# Fitting a nanobody to a HicA family toxin

How does a binder grip a surface where charged, polar and greasy groups lie side by side? That was the problem posed by this site on a bacterial addiction module toxin of the HicA family. Its strands displayed arginines and histidines among nonpolar side chains, next to an equally mixed helix.

The target sequence was: MTYTELTRKLRALGCEFMRPSRGSHEIWHNPRVNKSAAIPHHSGDIPKGTLHVILKQLKISREQIEKA

The starting nanobody was: ELQLVESGGGLVQAGGSLTVSCAASGDISGIDIMGWSRQAPGKERELVAEIDSGGSIEYADTVKGRFTISRDNAKNTLYLQMNSLKPEDTAMYYCAALTKIRKHLYLVHWGQGTQVTVSG

This is the structural model for those sequences.
């Protein structure tokens, strides 16, 4: 899953871009649960372990992201 | 567990000044970036200012020249000095810490917030 695909799905689930951060990371926020995660913005696929941590921090299930 | 506690919020007249503080405690190892964000009623949370462990600072354009972020690493405390306050600066101010787990992976932690209200 690329940055573009992930962020499109996160917006569909109600998450918001908040700001850039160091190292080409961005802070994204899930207002429904008041949780945030740092998302790497670079070309290519996000590593599966990194994606898992991002979704866990945002309180988003794999089912939710797949259906989005 | 890392805990962030904000303080120093309050009511202030337009044109006035206020300093808010954020004390970090608990598992503070690994904190790399600290910052302030704010959220006004009915609006999204927005960045105000951020400072990294090396002292590099970024400000939102809306506060540049009026606000100063600083960090006391010995006390594990983050400060935001707010000058020339405007009614549009009215918001809940949240402290954030980004802890580095490994290269390219950070966890984001938030405090509970401190209210700043600018009247007049």
């Amino acid at each position: 899953m690329t940055y573009t695909e992930l962020t499109r799905k996160l917006r569909a689930l109600g998450c918001e871009f908040m700001r850039p951060s160091r190292g080409s990371h961005e802070i994204w926020h899930n207002p429904r649960v008041n949780k945030s995660a740092a998302i790497p913005h670079h070309s290519g696929d996000i590593p599966k372990g990194t994606l898992h941590v991002i979704l866990k921090q945002l309180k988003i299930s794999r089912e939710q992201i797949e259906k989005a | 567990e890392l805990q962030l506690v904000e303080s120093g919020g309050g009511l202030v007249q337009a044109g006035g000044s206020l300093t808010v503080s954020c004390a970090a405690s608990g598992d503070i190892s690994g904190i790399d970036i600290m910052g302030w964000s704010r959220q006004a009623p009915g609006k999204e949370r927005e960045l105000v200012a951020e400072i990294d462990s090396g002292g590099s600072i970024e400000y939102a354009d809306t506060v540049k020249g009026r606000f100063t972020i600083s960090r006391d690493n010995a006390k594990n405390t983050l400060y935001l000095q707010m000058n020339s306050l405007k009614p549009e600066d009215t918001a809940m101010y949240y402290c954030a810490a980004l802890t580095k787990i490994r290269k390219h992976l950070y966890l984001v932690h938030w405090g509970q917030g401190t209210q700043v209200t600018v009247s007049g």

All structures and binding effects here were computed and would need experimental confirmation. Numbering runs sequentially along each chain, without an antibody scheme. Each candidate was made from the best design so far, which we will call the template.

## 1. I33H + V108W

In the binder, I33 of CDR1 lay against target R22. V108 of CDR3 rested on target S36, A37 and A38, with a backbone hydrogen bond to Q57. The candidate's predicted affinity came out behind the template's. It had no reliable pose, perhaps because tryptophan crowded the strand, although either mutation could have been responsible.

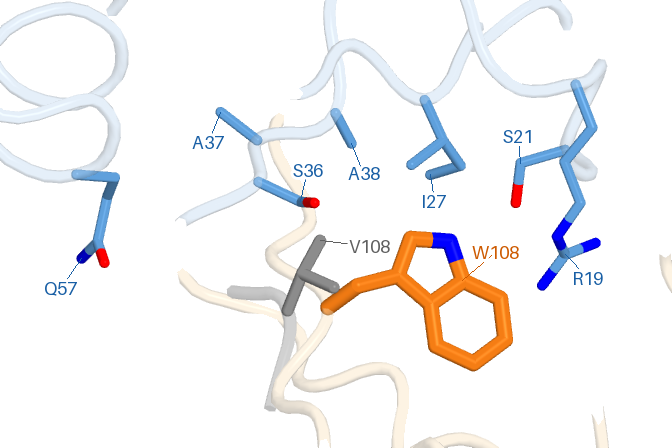
V108W, with the old side chain gray, the new one orange, and target residues including S36, A37, A38 and Q57 blue. In every panel, a dashed line is a polar contact in that particular model; the description keeps to bonds found in a majority of the models.

## 2. E58M + V108L

Binder E58, in CDR2, had no lasting target contact, while V108 sat on the target strand. Together, these mutations weakened the modelled association. No dependable placement emerged. Leucine is nonpolar like valine, so if position 108 was the cause, size or branching probably mattered.

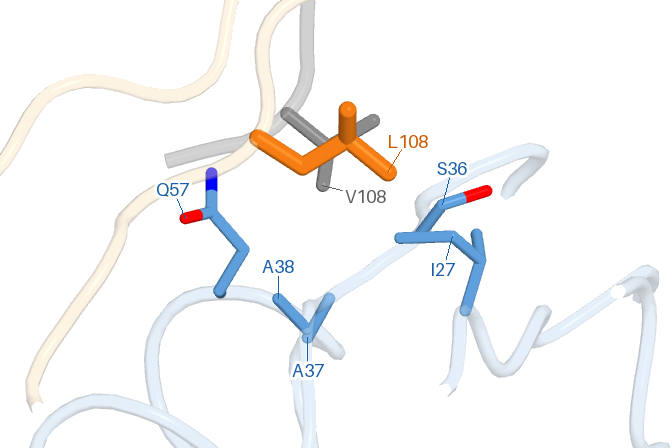
V108L beside target I27, S36, A37, A38 and Q57.

## 3. I33E + H104D

Binder I33 touched target R22, and H104 in CDR3 made a backbone hydrogen bond to target H25. The predicted outcome was an improvement, and both mutations entered the template.

E33 formed a salt bridge with target R19, while D104 kept the backbone bond and also settled against H25. Acidic side chains plausibly suited this arginine-bearing face, although their contributions were not separated.

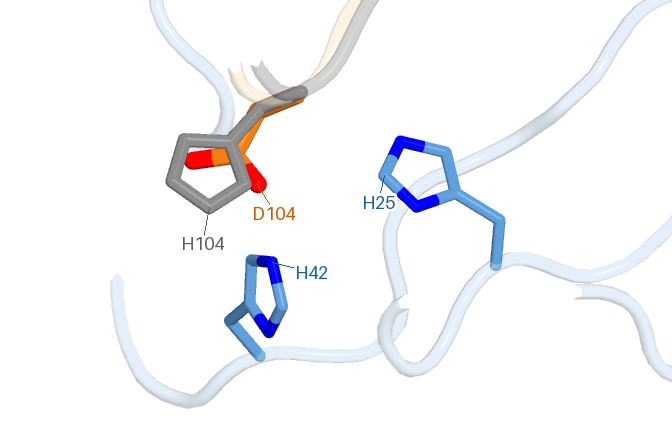
H104D beside target H25 and H42.

## 4. R102S + L107D

Within CDR3, R102 grazed target G49 and T50, and L107 leaned on target Q57. Introduced into the template, the pair produced a loss in computed binding.

S102 had no steady partner, and D107 only brushed Q57. The backbone bond to Q57 shifted from binder V108 to Y106, and binder R45 lost its hydrogen bond to target N34. New contacts elsewhere apparently did not compensate.

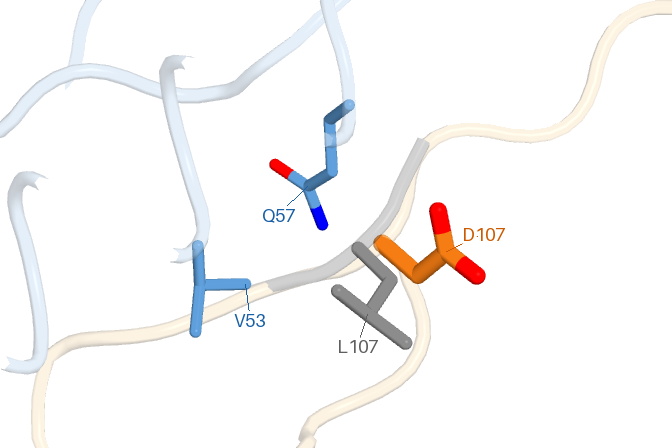
L107D beside target V53 and Q57.

## 5. D104N + Y106F

Binder D104 and Y106 both lay against target H25, with D104 also making its backbone bond. The candidate was predicted to be a poorer binder than the template.

F106 stayed on H25, whereas N104 retained only the backbone bond. Losing aspartate's packing or charge may have mattered, but the tyrosine hydroxyl disappeared too.

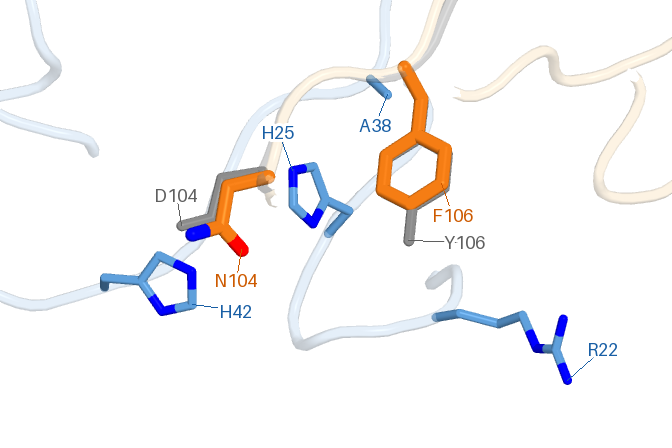
D104N + Y106F beside target R22, H25, A38 and H42.

## 6. E33T + L105V

Binder E33 paired with target R19, and L105 in CDR3 touched V53 on the target helix. Predicted affinity was similar, so the template stayed.

T33 gave up the salt bridge and merely skimmed target R22, while V105 contacted both T50 and V53 of the helix. Either the bridge was dispensable or the added packing offset its loss.

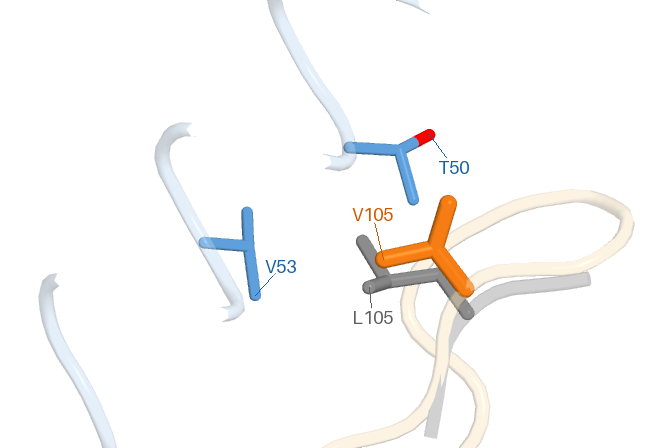
L105V beside target T50 and V53.

## 7. R102L + D104Y

Binder R102 lightly touched target G49 and T50, while D104 engaged target H25. The computed outcome was a large loss in binding. With no trustworthy pose, contacts could not explain it, though an aromatic ring may have been too bulky at position 104.

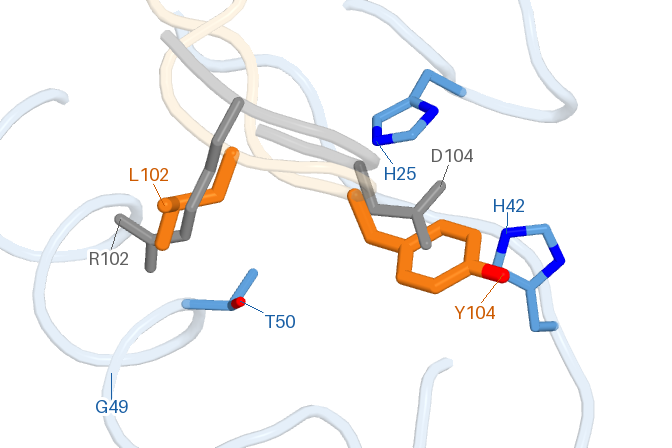
R102L + D104Y beside target H25, H42, G49 and T50.

## 8. L105I + L107D

These binder leucines faced the target helix, L105 at V53 and L107 at Q57. The candidate's modelled affinity fell behind the template's.

I105 contacted target T50 and V53, and D107 hydrogen bonded to Q57. The backbone bond to Q57 again moved from binder V108 to Y106. A new hydrogen bond may not have repaid the cost of losing leucine's packing and stripping water from a carboxylate.

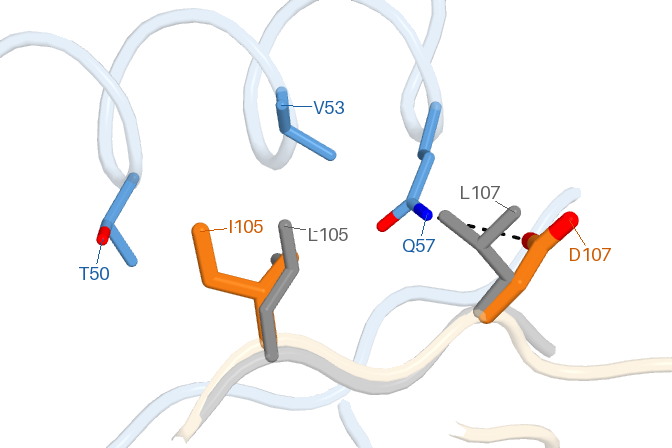
L105I + L107D beside target T50, V53 and Q57.

## 9. L98Q + V108Y

In CDR3, L98 touched target I27, while V108 met target S36 and A37 and bonded through its backbone to Q57. The mutations greatly weakened the predicted association. The binder could not be placed with confidence. Polarity beside I27 and bulk against the strand were both plausible causes.

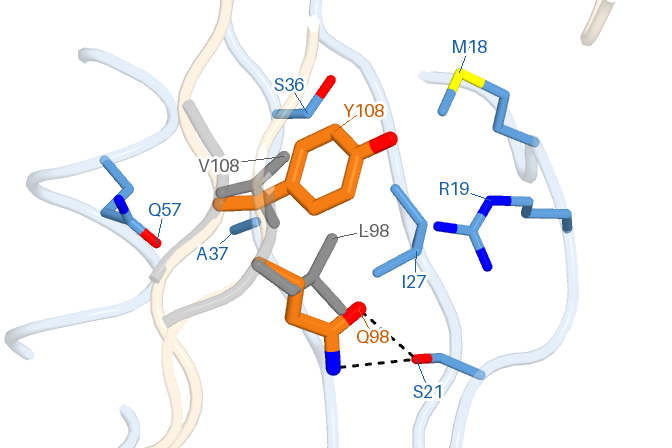
L98Q + V108Y with target residues including I27, S36, A37 and Q57.

## 10. D32W + D104Q

Binder D32, in CDR1, formed a salt bridge with target R22, and D104 lay on target H25. Expected affinity was lower than the template's. No convincing pose was found, leaving open whether the lost charges or the larger side chains mattered.

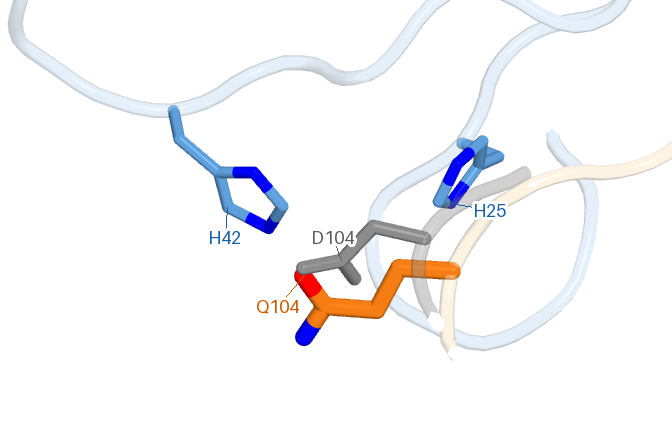
D104Q beside target H25 and H42.

## 11. D32Q + L98I

Binder D32 paired with target R22, and L98 rested on target I27. These mutations produced a gain in predicted binding, and both were carried forward.

Q32 only grazed R22, while I98 kept the contact with I27. The contacts did not explain the gain, but they suggested that this salt bridge was not essential.

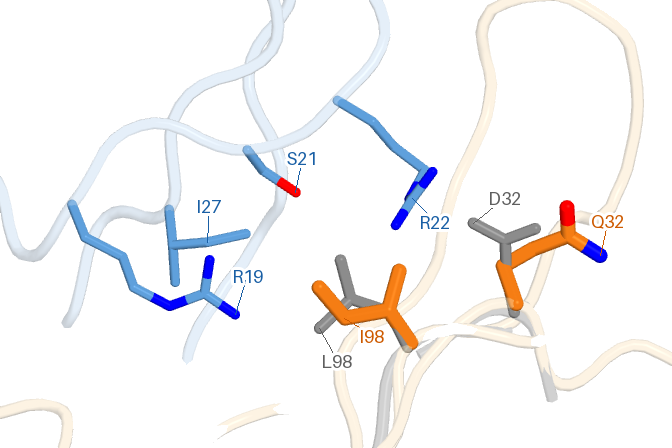
D32Q + L98I beside target R19, S21, R22 and I27.

## 12. D52T + E58K

In CDR2, D52 made a salt bridge to target R22, while E58 had no regular target partner. The candidate was predicted to be a better binder and became the template.

Neither T52 nor K58 touched the target consistently, so any benefit was presumably indirect. Clearly, an arginine-bearing site did not simply favor the most negative binder.

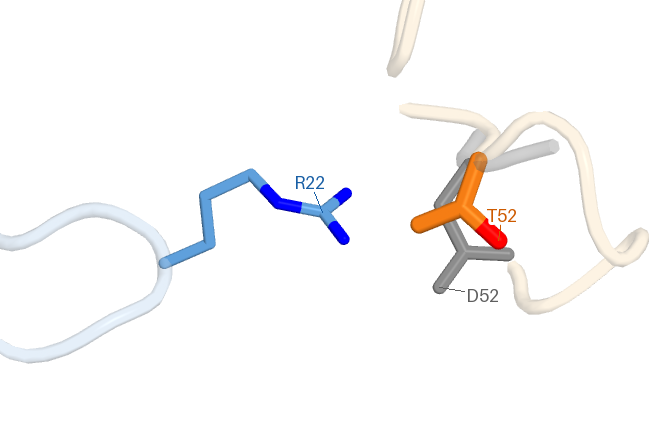
D52T beside target R22.

## 13. Y106H + L107D

Binder Y106 now lay against both R22 and H25 of the target, and L107 against Q57. Computed affinity came out far behind the template's.

H106 made a backbone hydrogen bond to target Q57, and D107 also bonded to that residue. However, the tyrosine's packing was gone, binder L105 left target T50, and V108 left target A38. The polar contacts seemed a poor exchange for that packing.

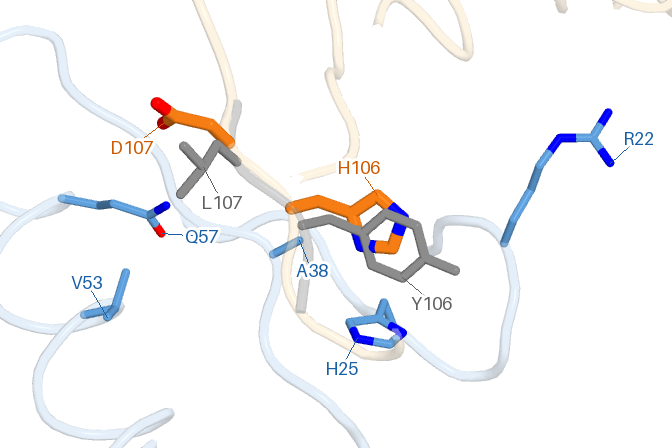
Y106H + L107D beside target R22, H25, A38, V53 and Q57.

## 14. Y106E + L107Q

The same binder residues were replaced, Y106 on target R22 and H25, and L107 on target Q57. This pair sharply weakened the modelled association.

E106 took over the backbone bond to Q57 from binder V108, and Q107 scarcely reached Q57. Packing on target T50 and A38 was also lost. Glutamate formed no salt bridge with R22, suggesting that charge could not stand in for the ring.

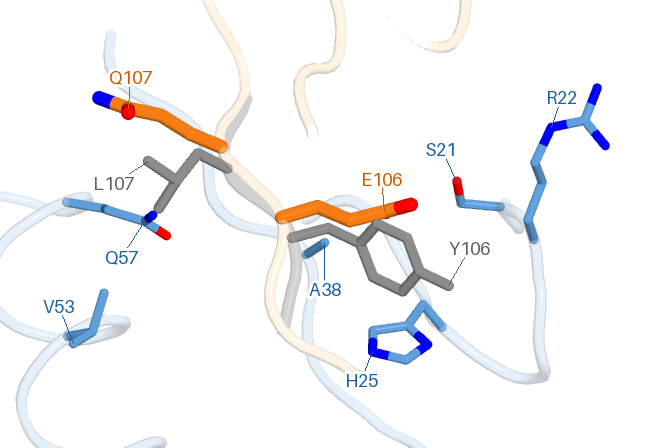
Y106E + L107Q with target residues including R22, H25 and Q57.

## 15. R102Q + V108T

Binder R102 skimmed target G49 and T50, while V108 covered target S36 through A38 and bonded to Q57. Predicted affinity was far lower, with no reliable pose. Threonine closely matches valine's shape, so its hydroxyl may have been unwelcome, although R102Q could also have contributed.

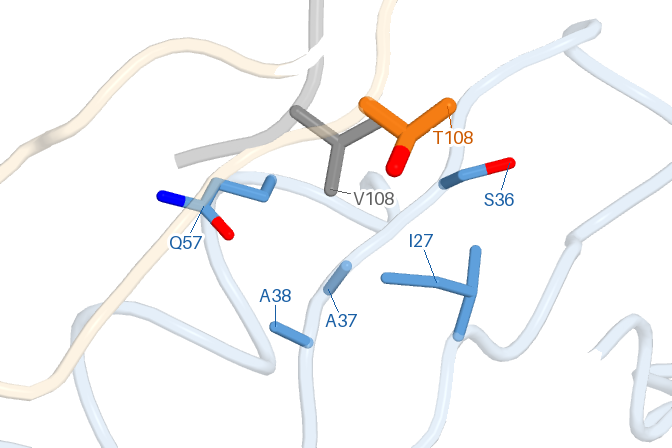
V108T beside target I27, S36, A37, A38 and Q57.

## 16. I98M + Y106F

Binder I98 made glancing contact with target R19, S21 and I27, and Y106 rested on target R22 and H25. The computed outcome was essentially no change, and the template was kept.

F106 preserved both contacts, suggesting that the ring mattered more than its hydroxyl. M98 reached R22, and binder G111 gained a backbone bond to target N34, perhaps balancing losses that included the E33 salt bridge to target R19.

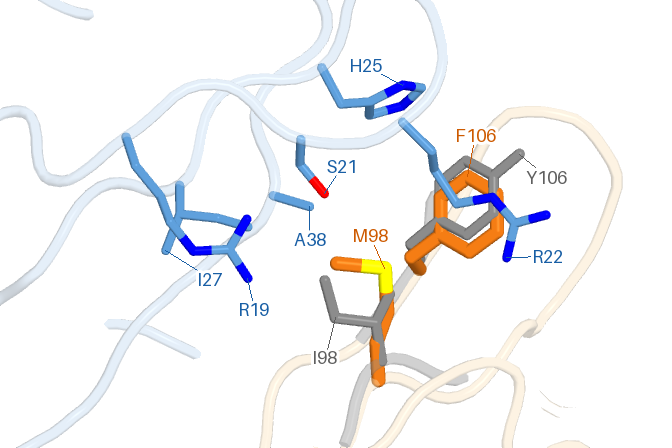
I98M + Y106F with target residues including R19, R22, H25 and I27.

## 17. L105W + Y106F

Binder L105 sat on target T50 and V53, and Y106 on target R22 and H25. In the template, these mutations produced a large loss in predicted binding.

W105 added contact with target G49 and a hydrogen bond to T50. Yet F106 retained only H25, and binder D104 lost its backbone bond there. Since Y106F had been tolerated alongside I98M, the bulky tryptophan may have displaced the loop.

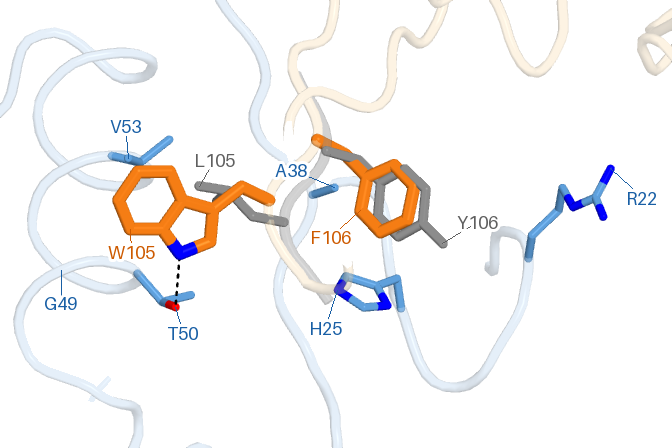
L105W + Y106F with target residues including H25, G49, T50 and V53.

## 18. L105I + L107D

In the current template, binder L105 touched target T50 and V53, and L107 touched target Q57. The pair was predicted to leave a poorer binder.

I105 kept both contacts, and D107 hydrogen bonded to Q57. As in candidate 8, the backbone bond passed from binder V108 to Y106, and here V108 also left target A38. The aspartate may have altered how the loop sat.

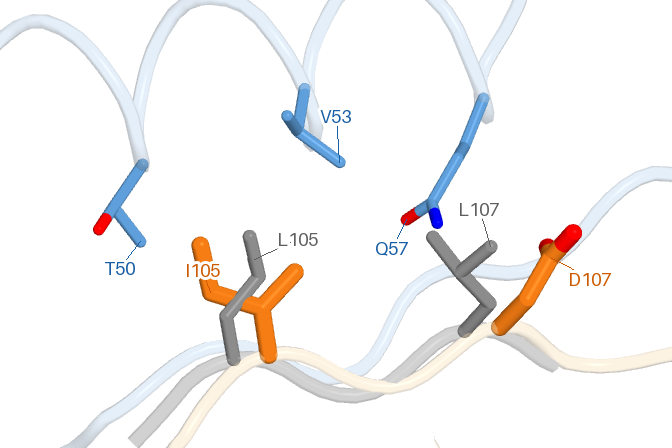
L105I + L107D beside target T50, V53 and Q57.

## 19. Y106W + V108D

Binder Y106 contacted target R22 and H25, while V108 lay along target S36 through A38 and bonded to Q57. Modelled affinity came out far behind the template's. No credible pose remained. Burying a charge against the strand was a plausible cause, as was enlarging the ring.

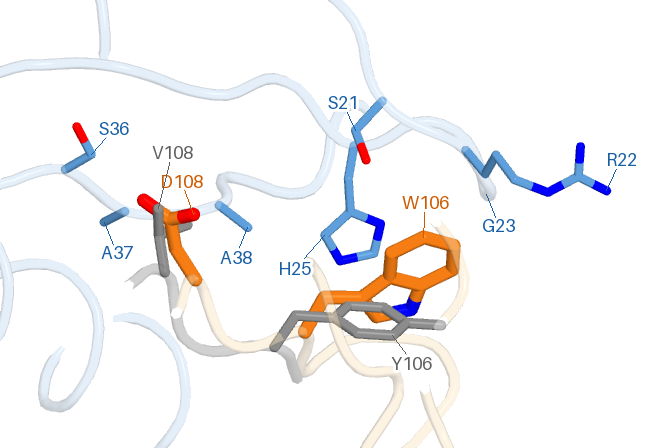
Y106W + V108D with target residues including R22, H25, S36 and A38.

## What the predictions favored

The best design was candidate 12, carrying D32Q + I33E + D52T + E58K + L98I + H104D. It was predicted to bind far better than the start, with moderate confidence in its interface.

Its sequence was: ELQLVESGGGLVQAGGSLTVSCAASGDISGIQEMGWSRQAPGKERELVAEITSGGSIKYADTVKGRFTISRDNAKNTLYLQMNSLKPEDTAMYYCAAITKIRKDLYLVHWGQGTQVTVSG

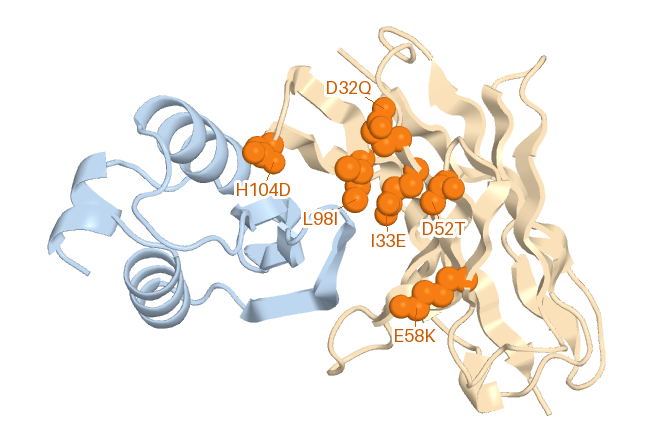
The final complex, with the target pale blue, the binder pale orange, and side chains that differ from the start as orange spheres.

The predictions favored a closely fitted CDR3. That meant aspartate at 104 against target H25, a modest aliphatic side chain at 105 on target T50 and V53, and tyrosine or possibly phenylalanine at 106 across target R22 and H25. Leucine was preferred at 107 beside target Q57, and valine at 108 on target S36 through A38, with its backbone bonded to Q57.

Around that loop, binder E33 and E50 paired with target R19, while framework R45, L47 and W110 covered target M18, R19, N34 and S36. Salt bridges to target R22 appeared expendable.

Because mutations came in pairs, the warnings remain inferences. The predictions disfavored tryptophan at binder position 105, polar replacements at 107, and exchanging the packing at 106 for hydrogen bonds. Above all, they favored leaving V108 alone, since every candidate that replaced it lacked a reliable pose.